The target is bifunctional protein FolD 2 from Hydrogenovibrio crunogenus.

Target sequence: MSAQVINGKVVAKTVIDRVKQRVQLRKSQGLRAPGLAVILIGDDPASSVYVNNKKKACEEAGLVSKSWNWPSKATQYELLELIKQLNEDTSIDGILVQLPLPDHIDAETIIEAIHPDKDVDGFHPYNIGRLTVRMPTLRPCTPYGCMNLLNHYDLSVKGKHAVIVGASNIVGRPMSLELLLAGATTTVCHRFTADLQTHVSMADILVTAVGKPNFIPADWIKPGAIVVDVGINRLPDGSLTGDVDPRAREVAAYVTPVPGGVGPMTIATLLENTLKACEIHQLGAVS

Starting minibinder: MERRFEGYSNRELAQALFAVKERLHELEDRLDDPEAAELRKAAFEEAAQIVFEYVERGDIESAQLAAWSMLPFFDGKAGQEFYRAYVRQ

Predicted structure:
Amino acid sequence: MSAQVINGKVVAKTVIDRVKQRVQLRKSQGLRAPGLAVILIGDDPASSVYVNNKKKACEEAGLVSKSWNWPSKATQYELLELIKQLNEDTSIDGILVQLPLPDHIDAETIIEAIHPDKDVDGFHPYNIGRLTVRMPTLRPCTPYGCMNLLNHYDLSVKGKHAVIVGASNIVGRPMSLELLLAGATTTVCHRFTADLQTHVSMADILVTAVGKPNFIPADWIKPGAIVVDVGINRLPDGSLTGDVDPRAREVAAYVTPVPGGVGPMTIATLLENTLKACEIHQLGAVS
Amino acid sequence: MERRFEGYSNRELAQALFAVKERLHELEDRLDDPEAAELRKAAFEEAAQIVFEYVERGDIESAQLAAWSMLPFFDGKAGQEFYRAYVRQ
């Protein structure tokens, strides 16, 4: 019996539609729309396209986006002053600085200057720290996107063994924290892990983010497991595969496809975080 | 940004991206090595150029897939910058 497919495109649309509905409800109640500030420094043509795409996604969901497109000569001091103003601007709930930045501006300094409650990406160390201590606010987009996939299919992780293969700061580490928060027993594996097969074979929930084609053999997969394959591997022949052997569908109960699994959740979760930030900021203003 | 990969076929772009990821895997064991940090930065710059080429061709789906394929590598300064530039698009 084949595994059920966790359709990330469908879930992403559902999340975005929910954001749109909640924004429309706020508007009908006389409340402001969530605001996203997007800052572009310089003339990178790809960056302009990405800023416009973010603006379009915001508009379709009913969010307000504001853009600053400054010349390359803009100084780090000027950018930090803008970020300070945006941090204090009650109409702005999220701040995104489009990279790359000119060489004279240190990106790490700029990103660190963004207030954690406007870090709609969810990866500011403060927000990860809050997740760690069971006080989450803005969630790390890709790992929380995986949790949205599981929740959409009513796949409880509570009391189950979750194995995460890959320990990156963007996926593996925060993924383990999201699963731990939800009540899973977590094991995080990486390049130093001895006997990876033993850990994988015990997984009720397997999350892979290694970036190696078909790295996890299907015969390692526990029968009835839930497989969340974050890897997208374009092979030299142009075809796509994940980190997990696609024959895992013959053993697992649920699998994310490649493409169409985890990847589509990124923008959906960003919009969701921006709305969440807006709701939090409104409660703070009342109190 | 110049179109470094303008003359590449889609197959050649796929081969170039695969090679970038192979180089990043080869550097995994050299995390505290300044030479490896420079090589990782160069690899991410090449990945960004491949994404840019797909964008210039109007192939936004391939650009997104290429960018998303880099998700496992986003540790460190170069990886986080790539994520923020190309993955949330």
């Amino acid at each position: 019996m084949s595994a059920q497919v966790i359709n990330g495109k469908v879930v992403a649309k559902t999340v975005i539609d929910r954001v749109k509905q909640r924004v429309q409800l706020r508007k009908s109640q006389g409340l402001r729309a969530p605001g996203l500030a997007v800052i572009l420094i310089g003339d990178d043509p790809a960056s302009s396209v990405y800023v416009n795409n973010k603006k379009k996604a915001c508009e379709e969901a009913g969010l307000v986006s504001k853009s600053w497109n400054w010349p390359s000569k803009a100084t780090q001091y000027e950018l930090l002053e803008l970020i300070k103003q945006l941090n204090e601007d009650t109409s702005i709930d999220g701040i995104l600085v489009q990279l790359p930045l000119p060489d004279h501006i240190d990106a790490e300094t700029i990103i660190e200057a963004i207030h954690p409650d406007k870090d709609v990406d969810g990866f500011h160390p403060y927000n990860i720290g809050r997740l760690t201590v069971r006080m989450p606010t803005l969630r790390p987009c890709t790992p929380y996107g995986c949790m949205n996939l599981l929740n959409h299919y009513d796949l409880s992780v509570k009391g189950k063994h979750a194995v995460i293969v890959g320990a990156s700061n963007i996926v593996g580490r925060p993924m383990s924290l999201e699963l731990l928060l939800a009540g899973a027993t977590t094991t995080v594996c990486h390049r130093f892990t001895a006997d990876l097969q033993t850990h994988v074979s015990m997984a009720d929930i397997l999350v892979t983010a290694v970036g190696k084609p078909n790295f996890i053999p299907a015969d390692w997969i526990k029968p009835g497991a839930i497989v969340v394959d974050v890897g997208i591997n374009r092979l030299p022949d142009g075809s796509l595969t994940g980190d997990v052997d696609p024959r895992a569908r013959e053993v697992a109960a649920y699998v994310t496809p490649v493409p169409g699994g985890v990847g589509p959740m990124t923008i959906a979760t960003l919009l969701e975080n921006t709305l969440k930030a807006c709701e939090i900021h409104q409660l703070g203003a009342v109190s | 940004m110049e179109r470094r990969f303008e003359g590449y076929s889609n197959r050649e772009l796929a081969q170039a991206l695969f090679a970038v990821k192979e180089r990043l895997h080869e550097l995994e064991d050299r995390l505290d090595d300044p030479e490896a940090a420079e090589l990782r930065k160069a690899a991410f710059e090449e990945a960004a150029q491949i994404v840019f080429e797909y964008v210039e061709r109007g192939d936004i789906e391939s650009a997104q897939l290429a960018a998303w394929s880099m998700l496992p590598f986003f540790d460190g300064k170069a990886g986080q910058e790539f994520y923020r530039a190309y993955v949330r698009q």

Every structure and every change in binding described here is a computed prediction, not a measurement.

Are the binder mutations L31V, R84S and R88I together expected to increase affinity for the target? No; essentially no change is expected, so the starting design remains the parent, the best design so far. S84 gives up arginine's contacts with target L99 and I111, and trades a salt bridge to target D121 for hydrogen bonds to D121 and K54. I88 also loses a salt bridge to D121, but removes a positive charge near target K54 and reaches T266 and L270. V31 only grazes target R191. The gains and losses may cancel.

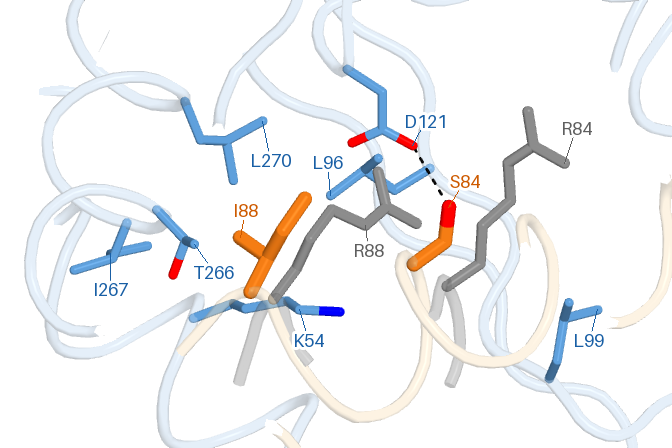
R88I and R84S, with old side chains in gray, new ones in orange and target residues, including K54, L99, D121 and T266, in blue. Here and below, any dashes link polar atoms that lie close in one sampled model; the description keeps to bonds found in a majority of the models.

How does P72I look for binding? Unremarkable, with predicted binding about the same. The proline, in the binder's third helix, rests against target A209, V210 and G211. Isoleucine keeps A209 and V210, though both it and binder H25 lose their packing against G211. This patch seems to accept another modest nonpolar side chain without rewarding it.

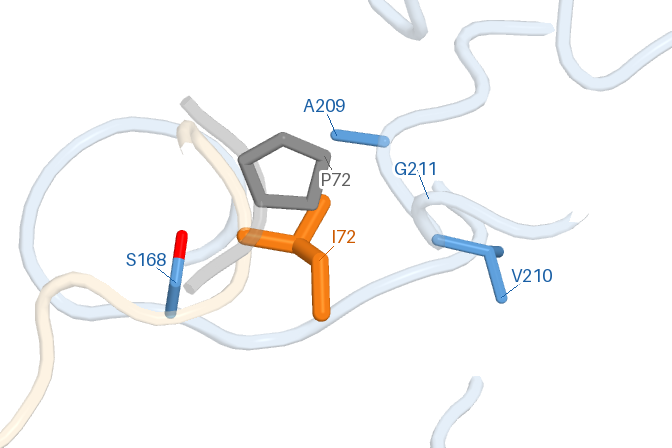
P72I beside target A209, V210 and G211.

What is the binding consequence of R11P? Predicted binding is largely unaltered. R11, in the binder's first helix, lies against target D237, whereas proline only brushes target P236. Proline often disrupts helices, but the model tolerates it here, which suggests that the arginine contributes little.

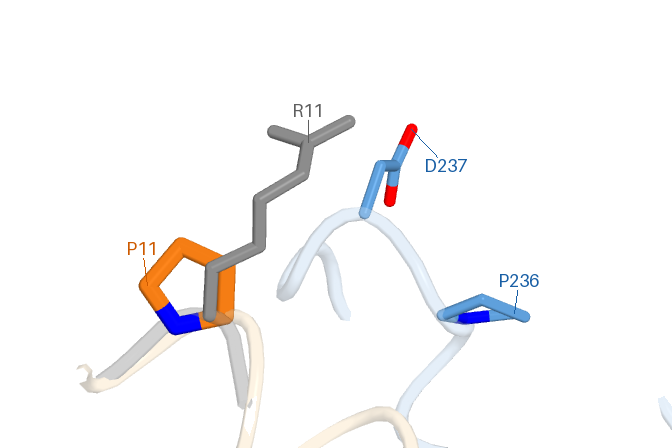
R11P near target P236 and D237.

Is Y83E expected to strengthen binding? No; a large decrease is expected. Y83, in the binder's fourth helix, hydrogen bonds to target D121 and nestles against target F123 and I170. The mutant cannot be placed reliably on the target, so its contacts are unknown. A likely cause is that glutamate removes a ring from a hydrophobic patch while bringing negative charge close to an aspartate.

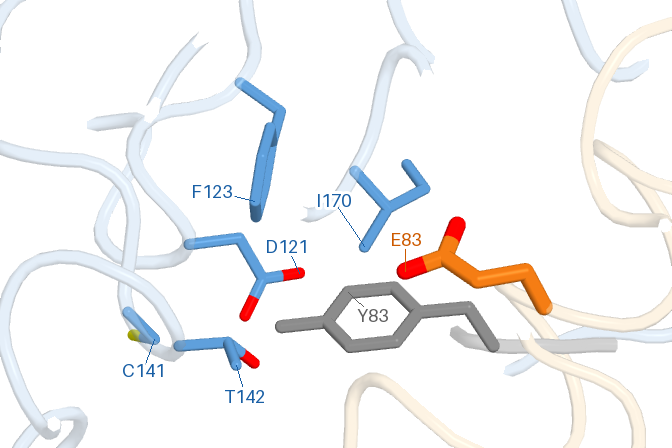
Y83E with target D121, F123 and I170.

How does the combination of K21R, W68F and V87L look for binding? Poor; predicted binding deteriorates. In the parent, K21 hydrogen bonds to target N233 and the backbone of I232, W68 covers target I232, G263 and P264, and V87 skims target T266. The mutant complex is too uncertain to interpret, and with three simultaneous changes, this trial cannot tell us which is responsible.

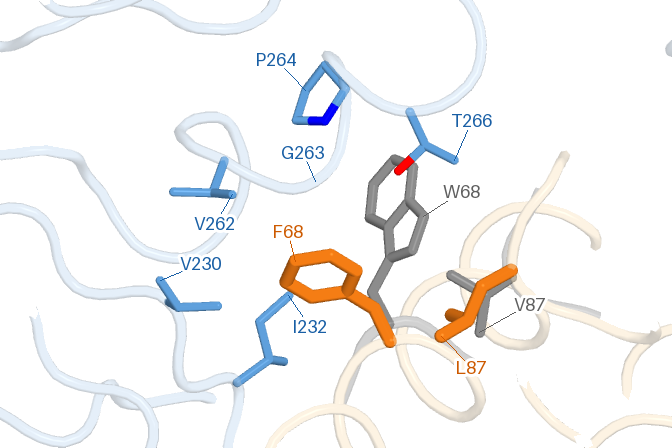
W68F and V87L among target I232, G263, P264 and T266.

What does E81Y mean for binding? Reduced binding is predicted. The tyrosine keeps glutamate's contacts with target L99 and A107 and adds P100, which looks like a local gain for the fourth helix. Elsewhere, though, hydrogen bonds from binder K21 to target N233 and from binder Y83 to target D121 disappear. The larger ring may shift the binder's seating, but the contacts do not settle the cause.

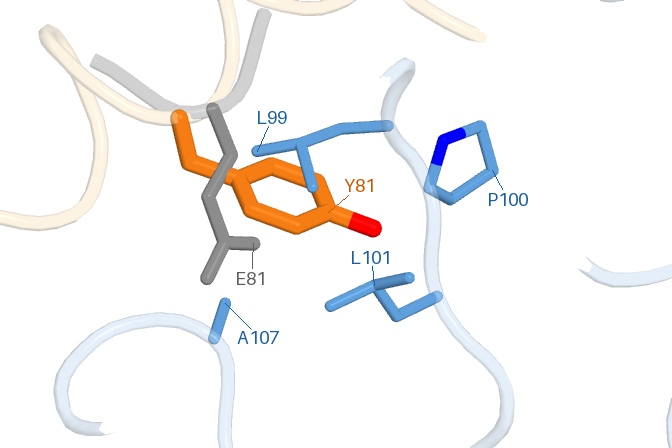
E81Y next to target L99, P100 and A107.

Should P72S, F74D and R84K together raise affinity? No; a large drop is expected, and the model finds no dependable arrangement for the complex. In the parent, P72 meets target A209 through G211, F74 touches target I170, and R84 lies along target L99 and I111 while pairing with D121. Making two nonpolar positions polar while shortening the basic side chain may disturb too much at once, though no single mutation can be blamed.

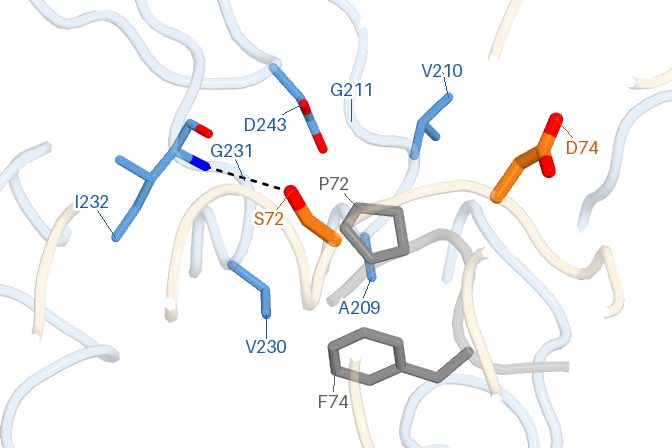
P72S and F74D, with target residues including A209, V210, G211 and I232.

How do H25Y, F74Y and R88T look for binding? Neutral, with little change predicted, so the starting design is still the parent. Y25 keeps histidine's hydrogen bond to the backbone of target G211 and adds one to V210. Y74 touches target I170 as phenylalanine did. T88 leaves target D121 and K54 for T266, while binder Y83 switches its hydrogen bond from target D121 to T142. As in the first trial, losing R88 is tolerated alongside other changes.

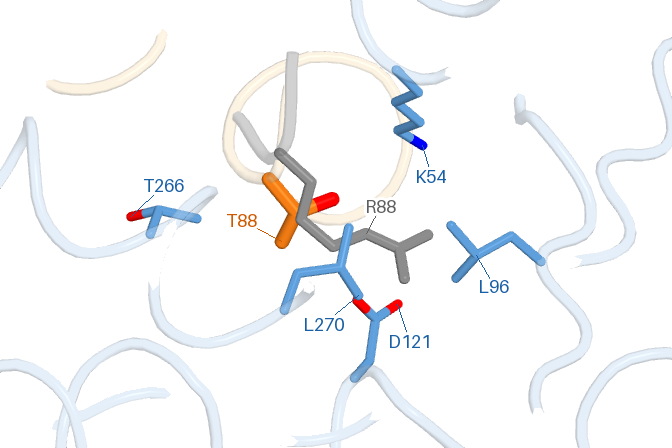
R88T amid target K54, L96, D121 and T266.

What is the effect of F74S on binding? Enhanced binding is predicted, and this design becomes the parent. Position 74 sits in the loop between the binder's third and fourth helices, where serine still touches target I170. Binder R11 gains a hydrogen bond to the backbone of target D237, and binder Q89 gains one to target K54, although some contacts go, including binder K21's bond to target N233. The ring appears dispensable, and a small residue may let the flanking helices settle more comfortably.

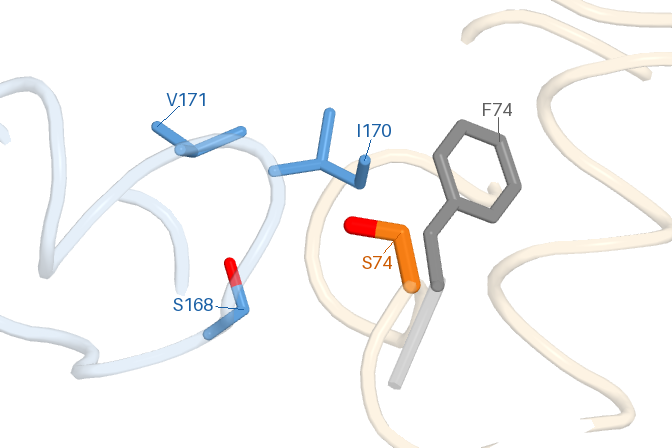
F74S beside target S168, I170 and V171.

Is R11Q expected to increase the affinity of this new parent? Yes, an increase is expected, and the mutation is carried forward. Arginine leaned on target D237 and hydrogen bonded to its backbone, while glutamine makes only glancing contact with P236 and D237. The contacts do not explain the gain. Together with the neutral proline result, it suggests that close contact at this position is unnecessary.

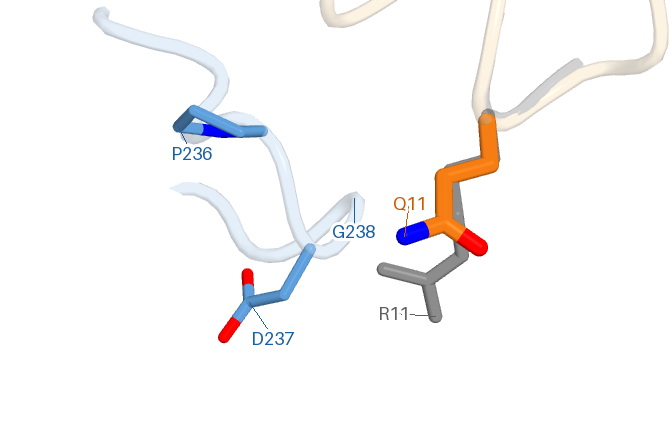
R11Q near target P236, D237 and G238.

How does P72W look for binding? Unfavorable; modelled binding weakens. Tryptophan keeps proline's contacts with target A209, V210 and G211, reaches G231 and hydrogen bonds to the V210 backbone. But other binder residues lose their packing: E28 against target R191, W68 against target P264, and S69 against target I232. Since isoleucine was tolerated here, the likely problem is bulk, with the large ring displacing other parts of the interface.

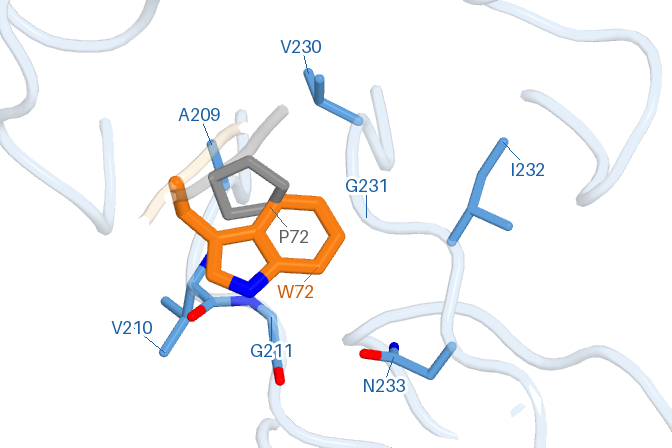
P72W against target A209, V210, G211 and G231.

What does Y83E do to binding now that the parent carries F74S and R11Q? Binding is again predicted to fall, this time with a structure that can be read. Glutamate retains contact with target I170 but loses F123 and both the packing and the hydrogen bond with D121. Binder W68 gains target T142 and V262 while losing P264. Two declines on different parents support the idea that this partly hydrophobic, partly acidic site suits a ring better than a carboxylate.

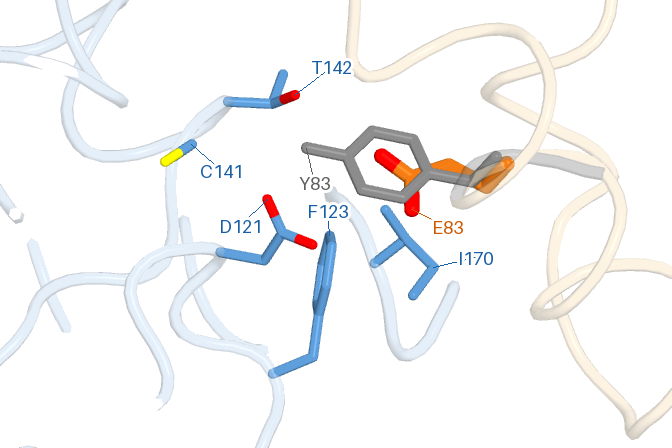
Y83E among target D121, F123, T142 and I170.

Is D29S expected to tighten binding? No; no appreciable change is expected, and the parent stays. D29, in the loop after the binder's first helix, forms a salt bridge with target R191, which serine hardly reaches. The salt bridge between binder R84 and target D121 also goes. Neither pair seems essential, perhaps because pairing two charges often only just repays the cost of taking them out of water.

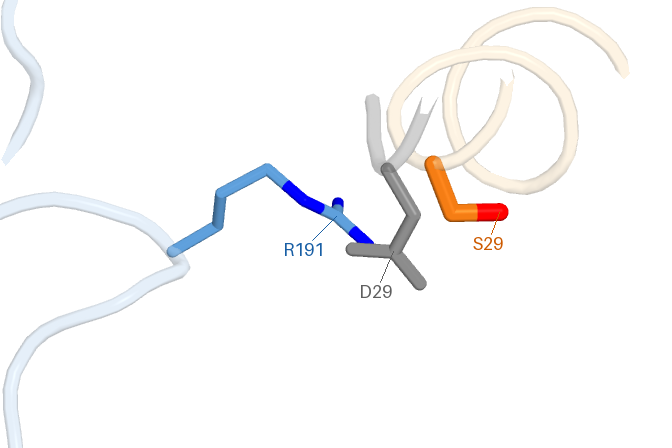
D29S next to target R191.

How does R88E look for binding? Poor; computed binding declines. Arginine, near the binder's C terminus, forms a salt bridge with target D121, and glutamate puts a negative charge beside that same aspartate. Binder Y83 also loses its hydrogen bond to D121. Uncharged isoleucine and threonine were tolerated at position 88 in earlier combinations, so repulsion is a more plausible explanation than the missing salt bridge alone.

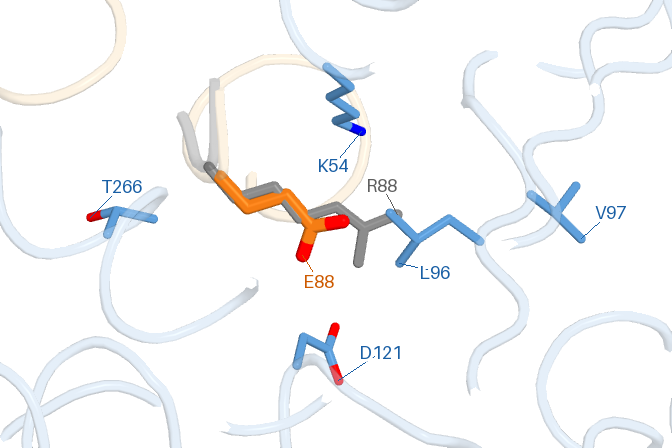
R88E with target K54, V97 and D121.

What is the binding consequence of F73L? Stronger binding is predicted, and L73 joins the parent. Phenylalanine, at the end of the third helix, presses against target G211, while leucine only grazes V210. Binder K21 now reaches G211 and recovers its hydrogen bond to target N233, and binder L65 meets target I232, although binder S74 leaves target I170. The smaller side chain may help by making room for other residues to approach.

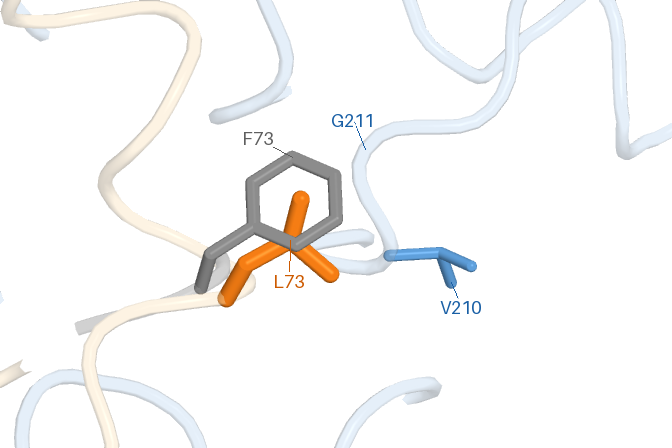
F73L beside target V210 and G211.

Is W68F on its own expected to increase affinity? No; about the same affinity is expected, so tryptophan stays. Phenylalanine preserves the third helix's contacts with target I232, V262 and G263, loses T142, and touches V230 without tryptophan's hydrogen bond to its backbone. Binder L71 picks up target T142. An aromatic ring seems sufficient here, which hints that the earlier decline with K21R and V87L involved those mutations, though the parent was different then.

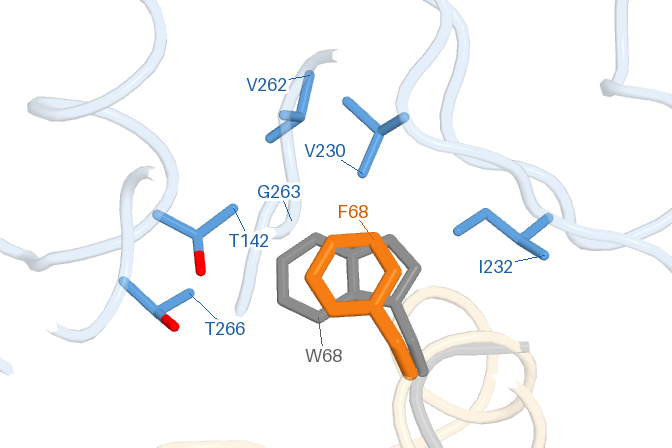
W68F among target V230, I232, V262 and G263.

How do N10D, V55I and R84Y look for binding? Promising: predicted binding improves, and all three are kept. Position 10 has no persistent target contact before or after, and I55, in the second helix, touches target A46 as valine did. R84 has no salt bridge in this parent; tyrosine keeps its contacts with target L99 and I111 and adds D121, while binder Y83 loses its hydrogen bond to that aspartate. A ring could suit this hydrophobic surface, but the credit belongs to the three mutations together.

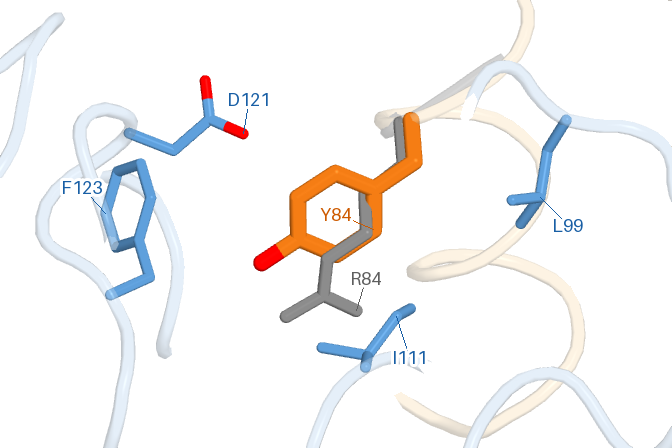
R84Y with target L99, I111, D121 and F123.

The best design overall carries N10D, R11Q, V55I, F73L, F74S and R84Y. It is predicted to bind far better than the starting design, and its interface is modelled with confidence.

Final sequence: MERRFEGYSDQELAQALFAVKERLHELEDRLDDPEAAELRKAAFEEAAQIVFEYIERGDIESAQLAAWSMLPLSDGKAGQEFYYAYVRQ

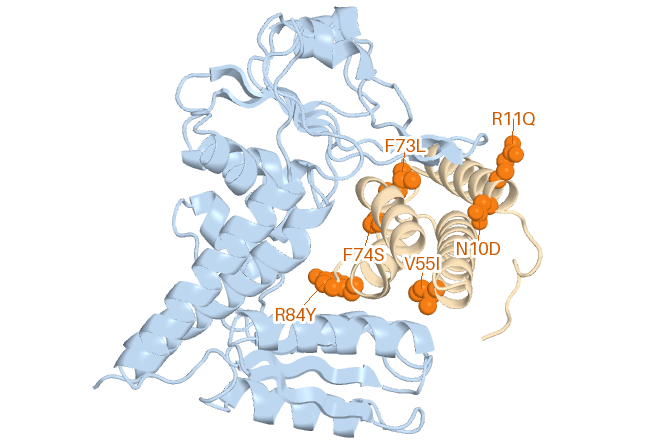
The final complex, with the target in pale blue, the binder in pale orange and the side chains that differ from the start as orange spheres.

For this target, the predictions favor a fourth helix that lays aromatic side chains on the hydrophobic surface around target D121. Binder Y83, against target F123 and I170, has the clearest support; Y84, against target L99 and I111, was tested only in combination. Nearby, binder R88 pairs with D121. Glutamate is disfavored at both 83 and 88, as is tyrosine in place of E81.

In the third helix, they favor an aromatic residue at 68 against target I232, V262 and G263, and a modest nonpolar one at 72 against target A209 and V210, where tryptophan is best avoided. Leucine at 73 and serine at 74 each do better than phenylalanine.

The first helix and its following loop supply polar contacts: binder K21 to target I232 and N233, binder H25 to target G211, and an apparently dispensable salt bridge from binder D29 to target R191. At binder position 11, glutamine is preferred to arginine despite touching less. Throughout, the predictions seem to favor side chains that let the whole interface fit over those that collect the most contacts for themselves.